# Nanobody substitutions against an SH3 domain-containing protein

The nanobody covers a surface of its target, an SH3 domain-containing protein, where tryptophans on β-strands lie among loops rich in acidic residues. In the starting design, CDR3 lies across the aromatic patch and CDR2 meets an acidic stretch beside it. All structures and binding outcomes here are computed predictions, not assay results.

Target sequence: MDVVVIEQHTSEYPNPIVLNQGDRVALGEMDDEFPNWIFVTTEAGVKGWAPIQYIDKSGCGSEGTLLHDYDAWELNTVVGEKLTVLFELNAWYRASRTNGETGWVPVRSVQPA

Starting nanobody: EVQLLESGGGEVQPGGSLRLSCAASGFTFSKYAMSWYRQAPGKQREWVSEIDKAGDTSYAESVKGRFTISRDNAKNTLYLQMSSLRAEDTAVYYCAKLRMQLGGYAPDHWGQGTLVTVKP

Predicted complex (target, then binder):
Amino acid sequence: MDVVVIEQHTSEYPNPIVLNQGDRVALGEMDDEFPNWIFVTTEAGVKGWAPIQYIDKSGCGSEGTLLHDYDAWELNTVVGEKLTVLFELNAWYRASRTNGETGWVPVRSVQPA
Amino acid sequence: EVQLLESGGGEVQPGGSLRLSCAASGFTFSKYAMSWYRQAPGKQREWVSEIDKAGDTSYAESVKGRFTISRDNAKNTLYLQMSSLRAEDTAVYYCAKLRMQLGGYAPDHWGQGTLVTVKP
């Protein structure tokens, strides 16, 4: 599915969290604006938000293990830019530029082309 | 419209204390993480402290043990208690409302700032 950017998106995080399947994380709060994103902290102290669907929570709920490789890379976009949607999760798209770069954008920032 | 109004700045001697306040309106205050930033003359704005919805706090190393962030959700107010002030703490202090980006918290609204001057 092709989309066109209608609201510019700019990330403050040029080197966001990157996780591999099997990584353990400490679990924090859930976001109230976007559904099913949980705050996570690695053993090295790197922080970010991850989809709850990618996390196997421990019995106590304070820790989890990654079920998938994941990165929090967001695309910096401009209005009128075309992207190809790879999939949607939790009100965000994973999308691709024409040059092959991939990353996340909010669903609300784009519309079908 | 989101509004953030800082107060409590002023001139203080080294070793002194000040309490900054930030009155918030135009959003559900209790649903958002909040932070303080500061900007010294000729420098870029730097993060000072943040507090999440649950009240969990974090601090820049340069202020840890001297500054305390807090919030009063009933009054829609963010605070910064500053003690043991030093000349390098001289700056305009800004209140910020934070939003989620996938890499972490990011400011999406700023106050106008309040000046703190620590005399040499």

Numbering is sequential along each chain and follows no antibody scheme. Each candidate is made from, and compared with, the incumbent, the best design so far.

## L102Y

L102Y ranks far lower than the starting design. In CDR3, Leu102 nestles among target Trp37, Ala72, Glu74, Trp92 and Trp104, while its backbone hydrogen-bonds to target Trp49 and Glu74. The tyrosine variant cannot be placed reliably, suggesting that this pocket does not accommodate a long, rigid ring.

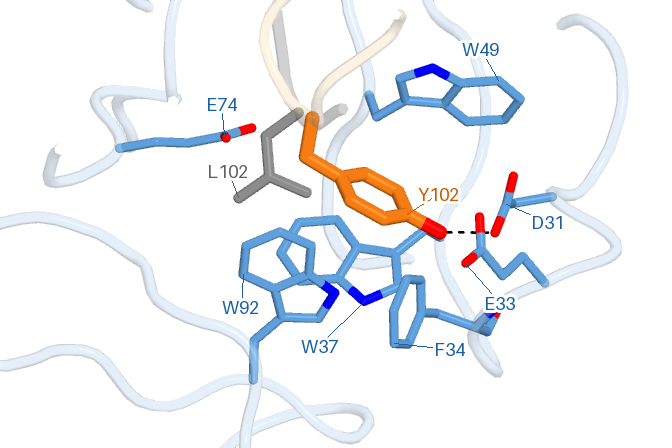
L102Y, with the old side chain gray, the new one orange and target residues, including Trp37, Trp49 and Trp92, blue. Throughout, dashed lines are the polar contacts of just the one model drawn; a bond that most other predictions lack is treated as absent in the text.

## G104M

G104M is predicted to weaken binding greatly. Gly104 of CDR3 only grazes target Tyr13, Phe39, Gly48 and Trp49, and methionine there yields no dependable complex. Light contact need not mean spare room: glycine may be what lets the loop lie so close.

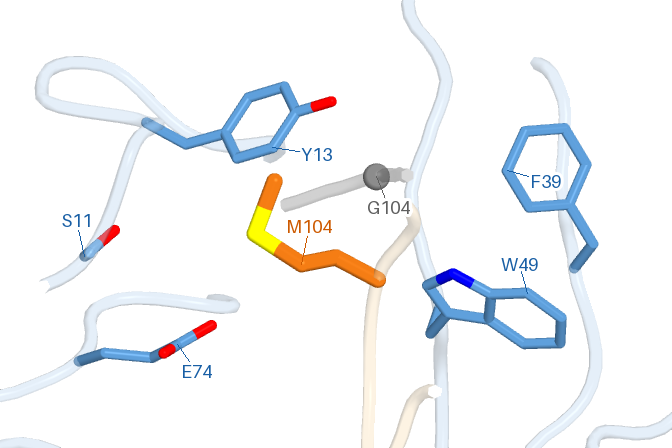
G104M laid onto the earlier design's pose, near target Tyr13, Phe39 and Trp49.

## Q101G

With Q101G, the candidate ranks much lower. The CDR3 glutamine hydrogen-bonds to the backbone of target Thr10 and Glu12 and rests along Ser11, Glu12 and Tyr13. Glycine has no side chain to grip that loop, which probably explains why no convincing binding mode emerges.

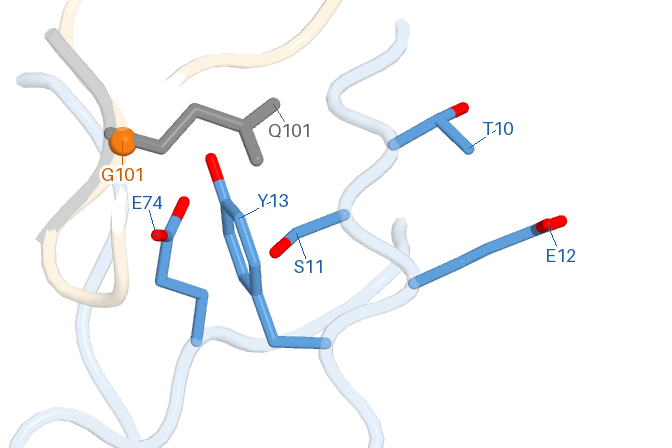
Q101G beside target Thr10, Ser11, Glu12 and Tyr13.

## A106V

A106V leaves the ranking about level, so the incumbent stays. Ala106 of CDR3 leans on target Glu12, and valine reaches Tyr13 as well. The small branched side chain appears to fit, but its extra contact brings no clear predicted benefit.

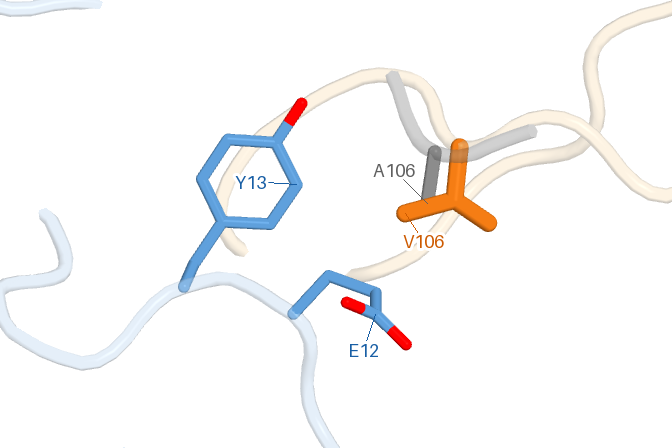
A106V next to target Glu12 and Tyr13.

## Q101D

Predicted binding weakens sharply with Q101D, and the nanobody's placement becomes uncertain. Aspartate is shorter than glutamine and lacks the amide that can donate hydrogen bonds to the backbone of target Thr10 and Glu12. Its negative charge may also be unwelcome beside Glu12.

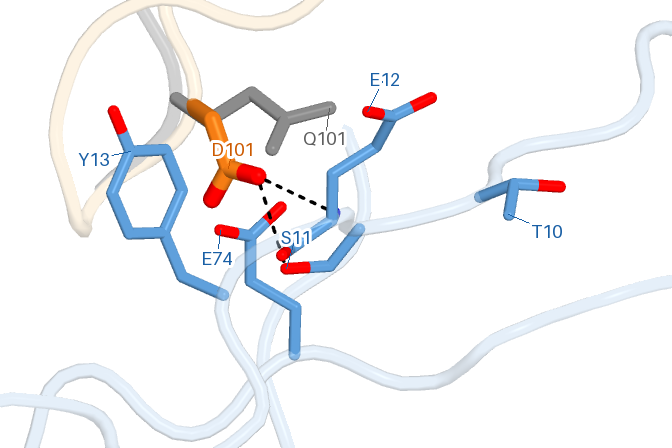
Q101D with target Thr10, Glu12, Tyr13 and Glu74.

## L102Q

The L102Q candidate ranks far lower and has no trustworthy bound arrangement. Glutamine is near leucine in size but would bring a polar amide among target Trp37, Trp92 and Trp104. Taken with the tyrosine result, this suggests that the pocket selects for both shape and nonpolar character.

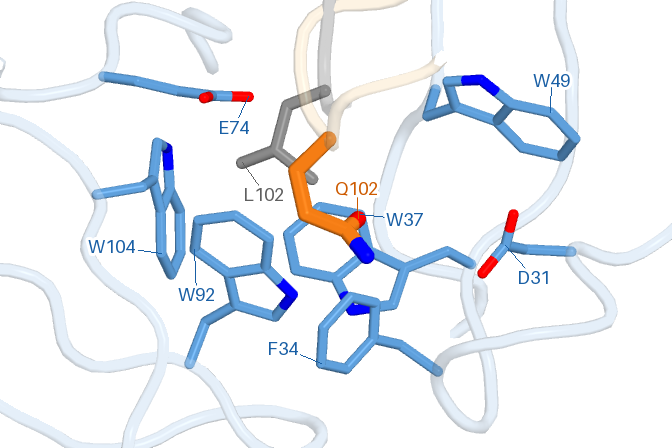
L102Q among target Trp37, Trp49, Trp92 and Trp104.

## G104Y and Y105H

Together, G104Y and Y105H greatly weaken predicted binding, leaving no reliable complex. Binder Tyr105 hydrogen-bonds to target Glu29, rests on Trp49 and bonds through its backbone to Tyr13. Histidine may fall short of the glutamate, or a ring replacing Gly104 may crowd the loop; the pair cannot separate these effects.

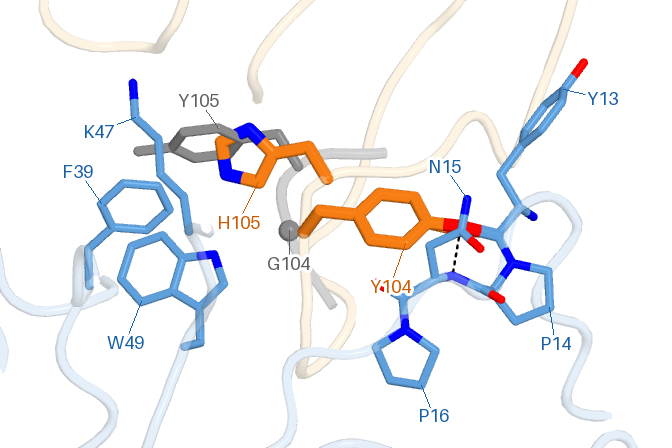
G104Y and Y105H near target Tyr13, Phe39, Lys47 and Trp49.

## A106L

A106L ranks much lower. Alanine's contact with target Glu12 gives way to a model too uncertain to interpret. Since valine is tolerated at this CDR3 position, leucine's longer reach may exceed the available space.

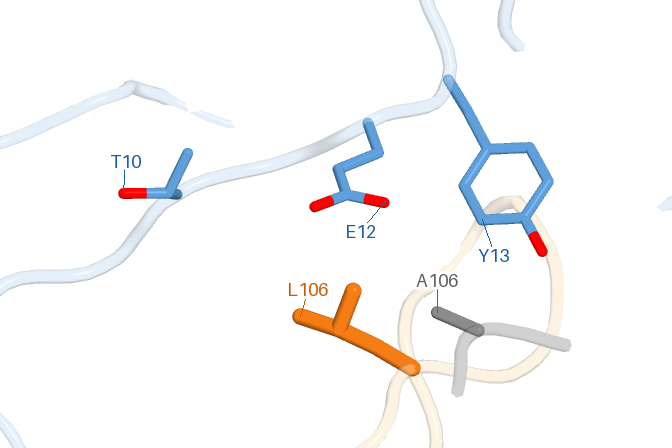
A106L beside target Thr10, Glu12 and Tyr13.

## Y32R and A54L

The pairing of Y32R and A54L ranks higher and becomes the incumbent. In CDR1, Tyr32 has no lasting target contact, whereas arginine brushes target Glu33, plausibly complementing the acidic loop. In CDR2, leucine settles against target Glu29, which alanine hardly reaches. Binder Gly104 also gains a backbone hydrogen bond to target Trp49. Either substitution, or both, could be responsible.

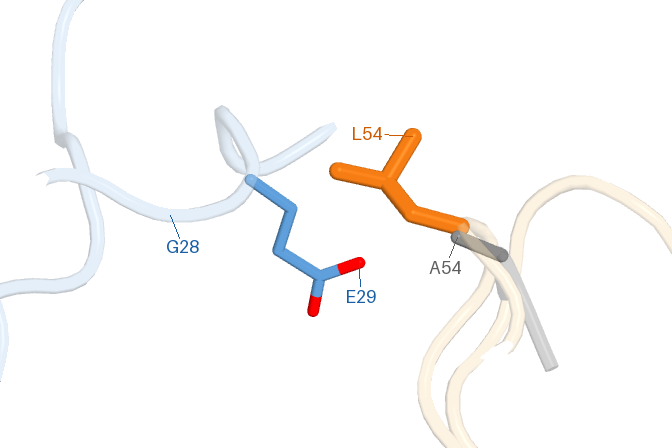
A54L alongside target Gly28 and Glu29.

## L54R and R99N

L54R with R99N is predicted to weaken binding. Binder Arg54 replaces leucine's packing with a salt bridge to target Glu29. In CDR3, Asn99 removes a positive charge near target Arg108 and only skims that residue and Glu33. Both changes look attractive, yet binder Lys53 loses its packing and backbone hydrogen bond with target Glu29, and binder Gln101 its backbone bond to target Trp49. Those losses may outweigh the improved charge pairing.

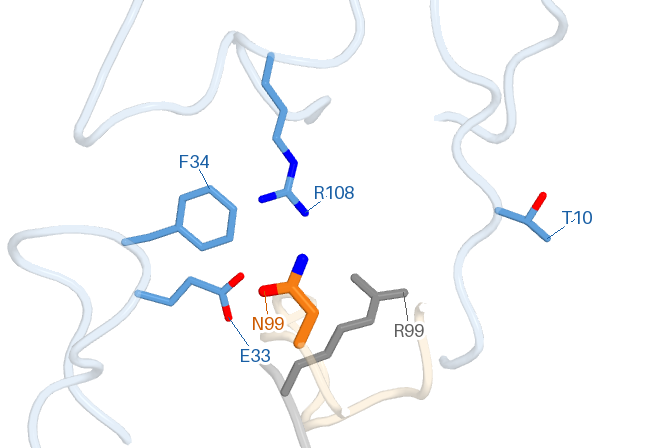
R99N near target Glu33, Phe34 and Arg108.

## L102Q on the Arg32 and Leu54 background

On this incumbent, L102Q again ranks far lower, without a credible docked position. The carried substitutions apparently cannot make up for losing leucine's nonpolar fit against the target's tryptophans.

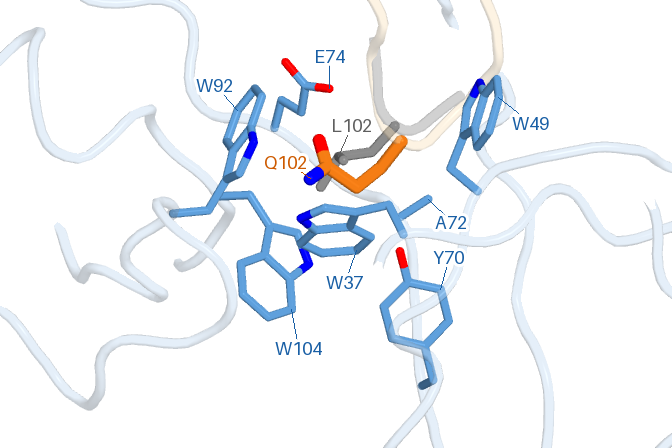
L102Q with target Trp37, Ala72, Glu74, Trp92 and Trp104.

## A33I and A106S

Combining A33I and A106S weakens predicted binding severely. Ala33 in CDR1 lightly touches target Glu29, and Ala106 in CDR3 sits against target Glu12. Isoleucine could be too bulky or serine too polar, but the complex is too poorly defined to tell.

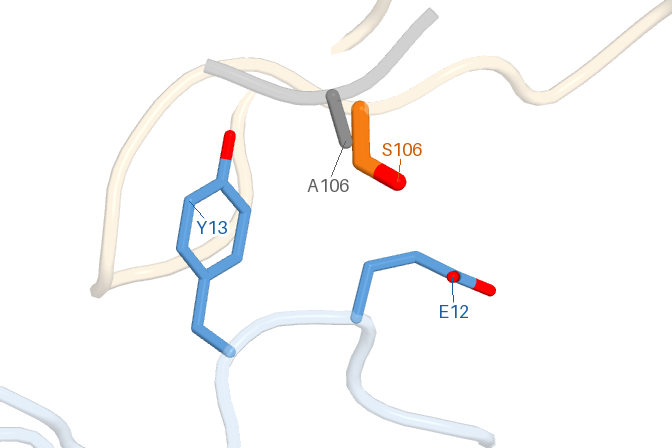
A106S next to target Glu12 and Tyr13.

## S58D

S58D is predicted to strengthen binding and joins Y32R and A54L in the incumbent. Ser58 of CDR2 has no consistent partner, while aspartate forms a salt bridge with target Lys47. That charge pair is the likely source of the gain, which comes even though binder Lys53 stops packing against target Asp32, keeping their salt bridge.

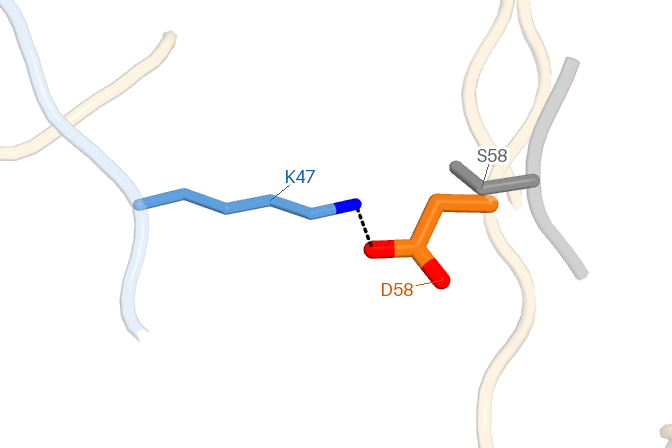
S58D and target Lys47.

## K53Y and Y105V

The candidate carrying K53Y and Y105V ranks far lower, with no dependable placement. In CDR2, Lys53 pairs with target Asp32 and hydrogen-bonds to Glu29 and the Met30 backbone. Binder Tyr105 bonds to target Glu29 and now rests on both Phe39 and Trp49. Losing either the positive charge or the hydroxyl-bearing ring could account for the drop.

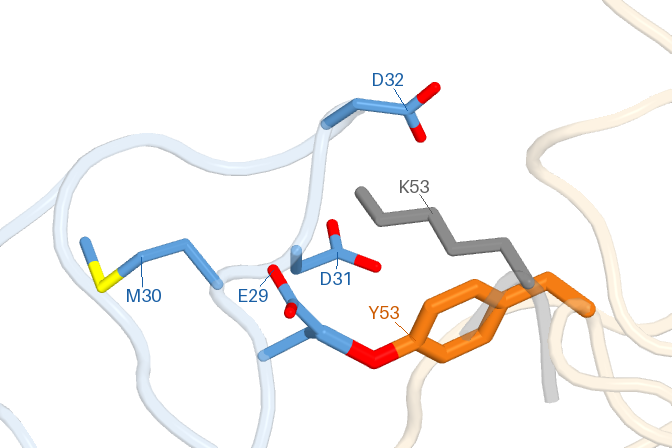
K53Y beside target Glu29, Met30, Asp31 and Asp32.

## K31N and G103W

A large loss of predicted binding follows K31N with G103W. Lys31 of CDR1 lies against target Asp32, while Gly103 of CDR3 skims target Tyr13, Pro16, Lys47, Gly48, Ala72 and Glu74. Tryptophan may not fit such enclosed surroundings, but no reliable structure results, and losing the lysine could also matter.

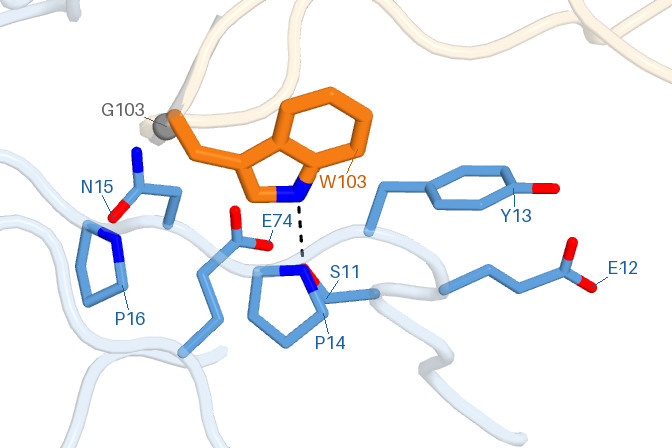
G103W near target Tyr13, Pro16 and Glu74.

## R32N and D52G

R32N plus D52G ranks lower. Binder Asn32 gives up arginine's light touch on target Glu33. In CDR2, Gly52 removes a negative charge near target Glu29 but also most of the packing there, and binder Asp56 now approaches that glutamate, so repulsion may simply move. Binder Arg99 gains a salt bridge to target Glu33, while binder Gly104 loses its backbone bond to target Trp49. Neither substitution can be singled out.

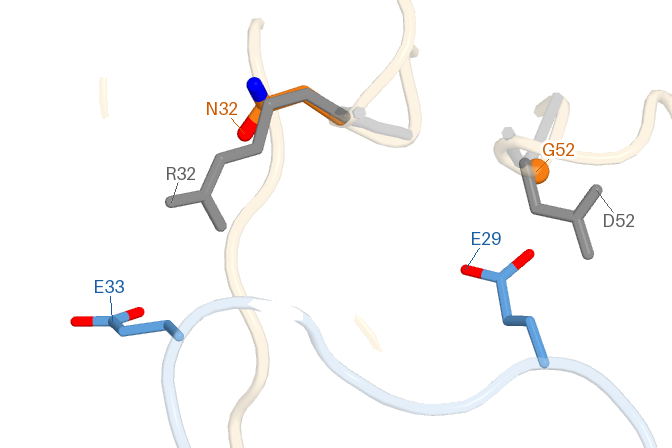
D52G and R32N with target Glu29 and Glu33.

## G104V

G104V ranks much lower and gives no convincing complex. The incumbent's Gly104 hydrogen-bonds through its backbone to target Trp49. Valine fares like methionine, and like tyrosine in its paired candidate, suggesting that this position needs glycine's small size or backbone freedom.

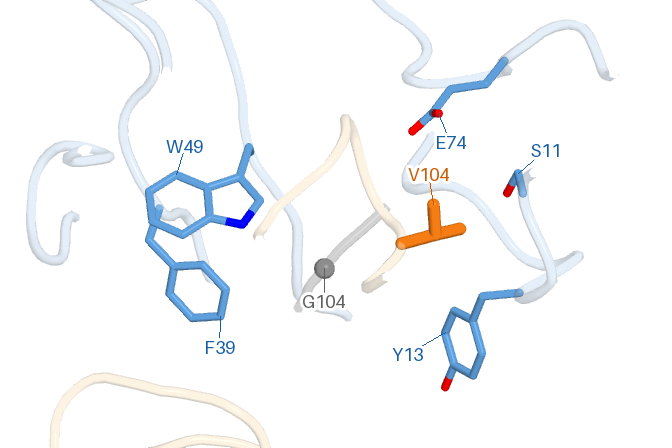
G104V among target Tyr13, Phe39 and Trp49.

## L54N and M100F

Predicted binding is far weaker with L54N and M100F. In CDR3, Phe100 keeps methionine's contacts with target Asp31, Phe34, Trp37, Trp49 and Trp92, adding packing and a backbone hydrogen bond to Glu33. Binder Arg99 also gains a bond to the target Thr10 backbone. However, Asn54 scarcely reaches target Glu29, binder Asp52 and Lys53 stop packing there, and Lys53 loses its backbone bond to it. A loosened CDR2 may explain the drop, though either substitution could cause it.

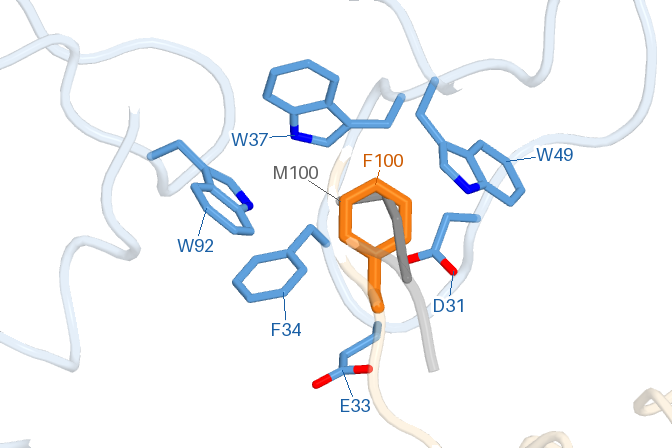
M100F among target Glu33, Phe34, Trp37, Trp49 and Trp92.

## R32Y

R32Y, a return to the starting residue, ranks lower. Binder Tyr32 makes no persistent contact where arginine grazes target Glu33. This isolates a contribution from Arg32. So faint a contact hardly explains it, and longer-range attraction to the acidic loop is a plausible reason.

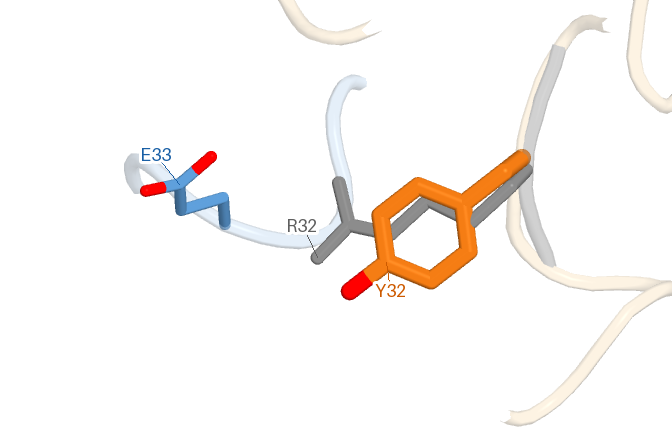
R32Y near target Glu33.

## The final design and what the predictions favor

The best design carries Y32R, A54L and S58D. It ranks far higher than the start, and its interface is predicted with moderate confidence.

Final nanobody: EVQLLESGGGEVQPGGSLRLSCAASGFTFSKRAMSWYRQAPGKQREWVSEIDKLGDTDYAESVKGRFTISRDNAKNTLYLQMSSLRAEDTAVYYCAKLRMQLGGYAPDHWGQGTLVTVKP

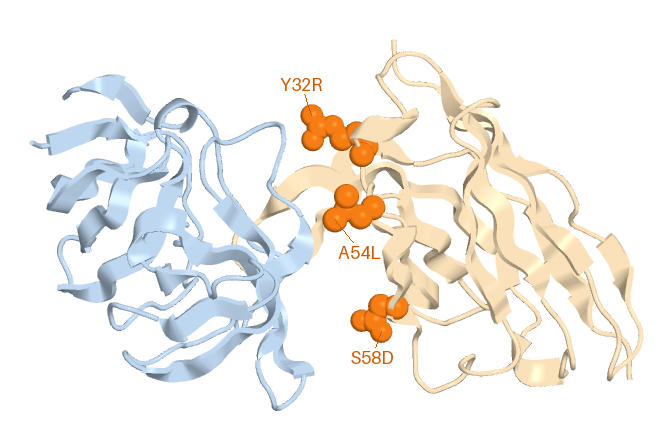
The final complex, with the target pale blue, the binder pale orange and the side chains changed by Y32R, A54L and S58D as orange spheres.

At the center of the interface, the predictions favor keeping CDR3 as it starts. Met100 and Leu102 supply nonpolar side chains for the target's tryptophans, Gln101 offers an amide to the backbone of target Thr10 and Glu12, and Tyr105 combines aromatic packing with a bond to target Glu29. The evidence is firmest for binder Gln101, Leu102 and Gly104, each changed alone; Met100, Gly103 and Tyr105 change only in pairs.

The predicted gains come from CDR1 and CDR2, where charges match their local partners: binder Arg32 near target Glu33, and binder Asp58 against target Lys47. The predictions also favor keeping binder Asp52, Lys53 and Leu54 gathered around target Glu29, with the lysine paired to target Asp32, although none of these is tested alone.

They disfavor glycine or aspartate at binder position 101, polar or bulky aromatic residues at 102, added side chains at 104, and a residue as large as leucine at 106. They also caution against gaining a salt bridge or extra packing at the expense of CDR2's hold on target Glu29.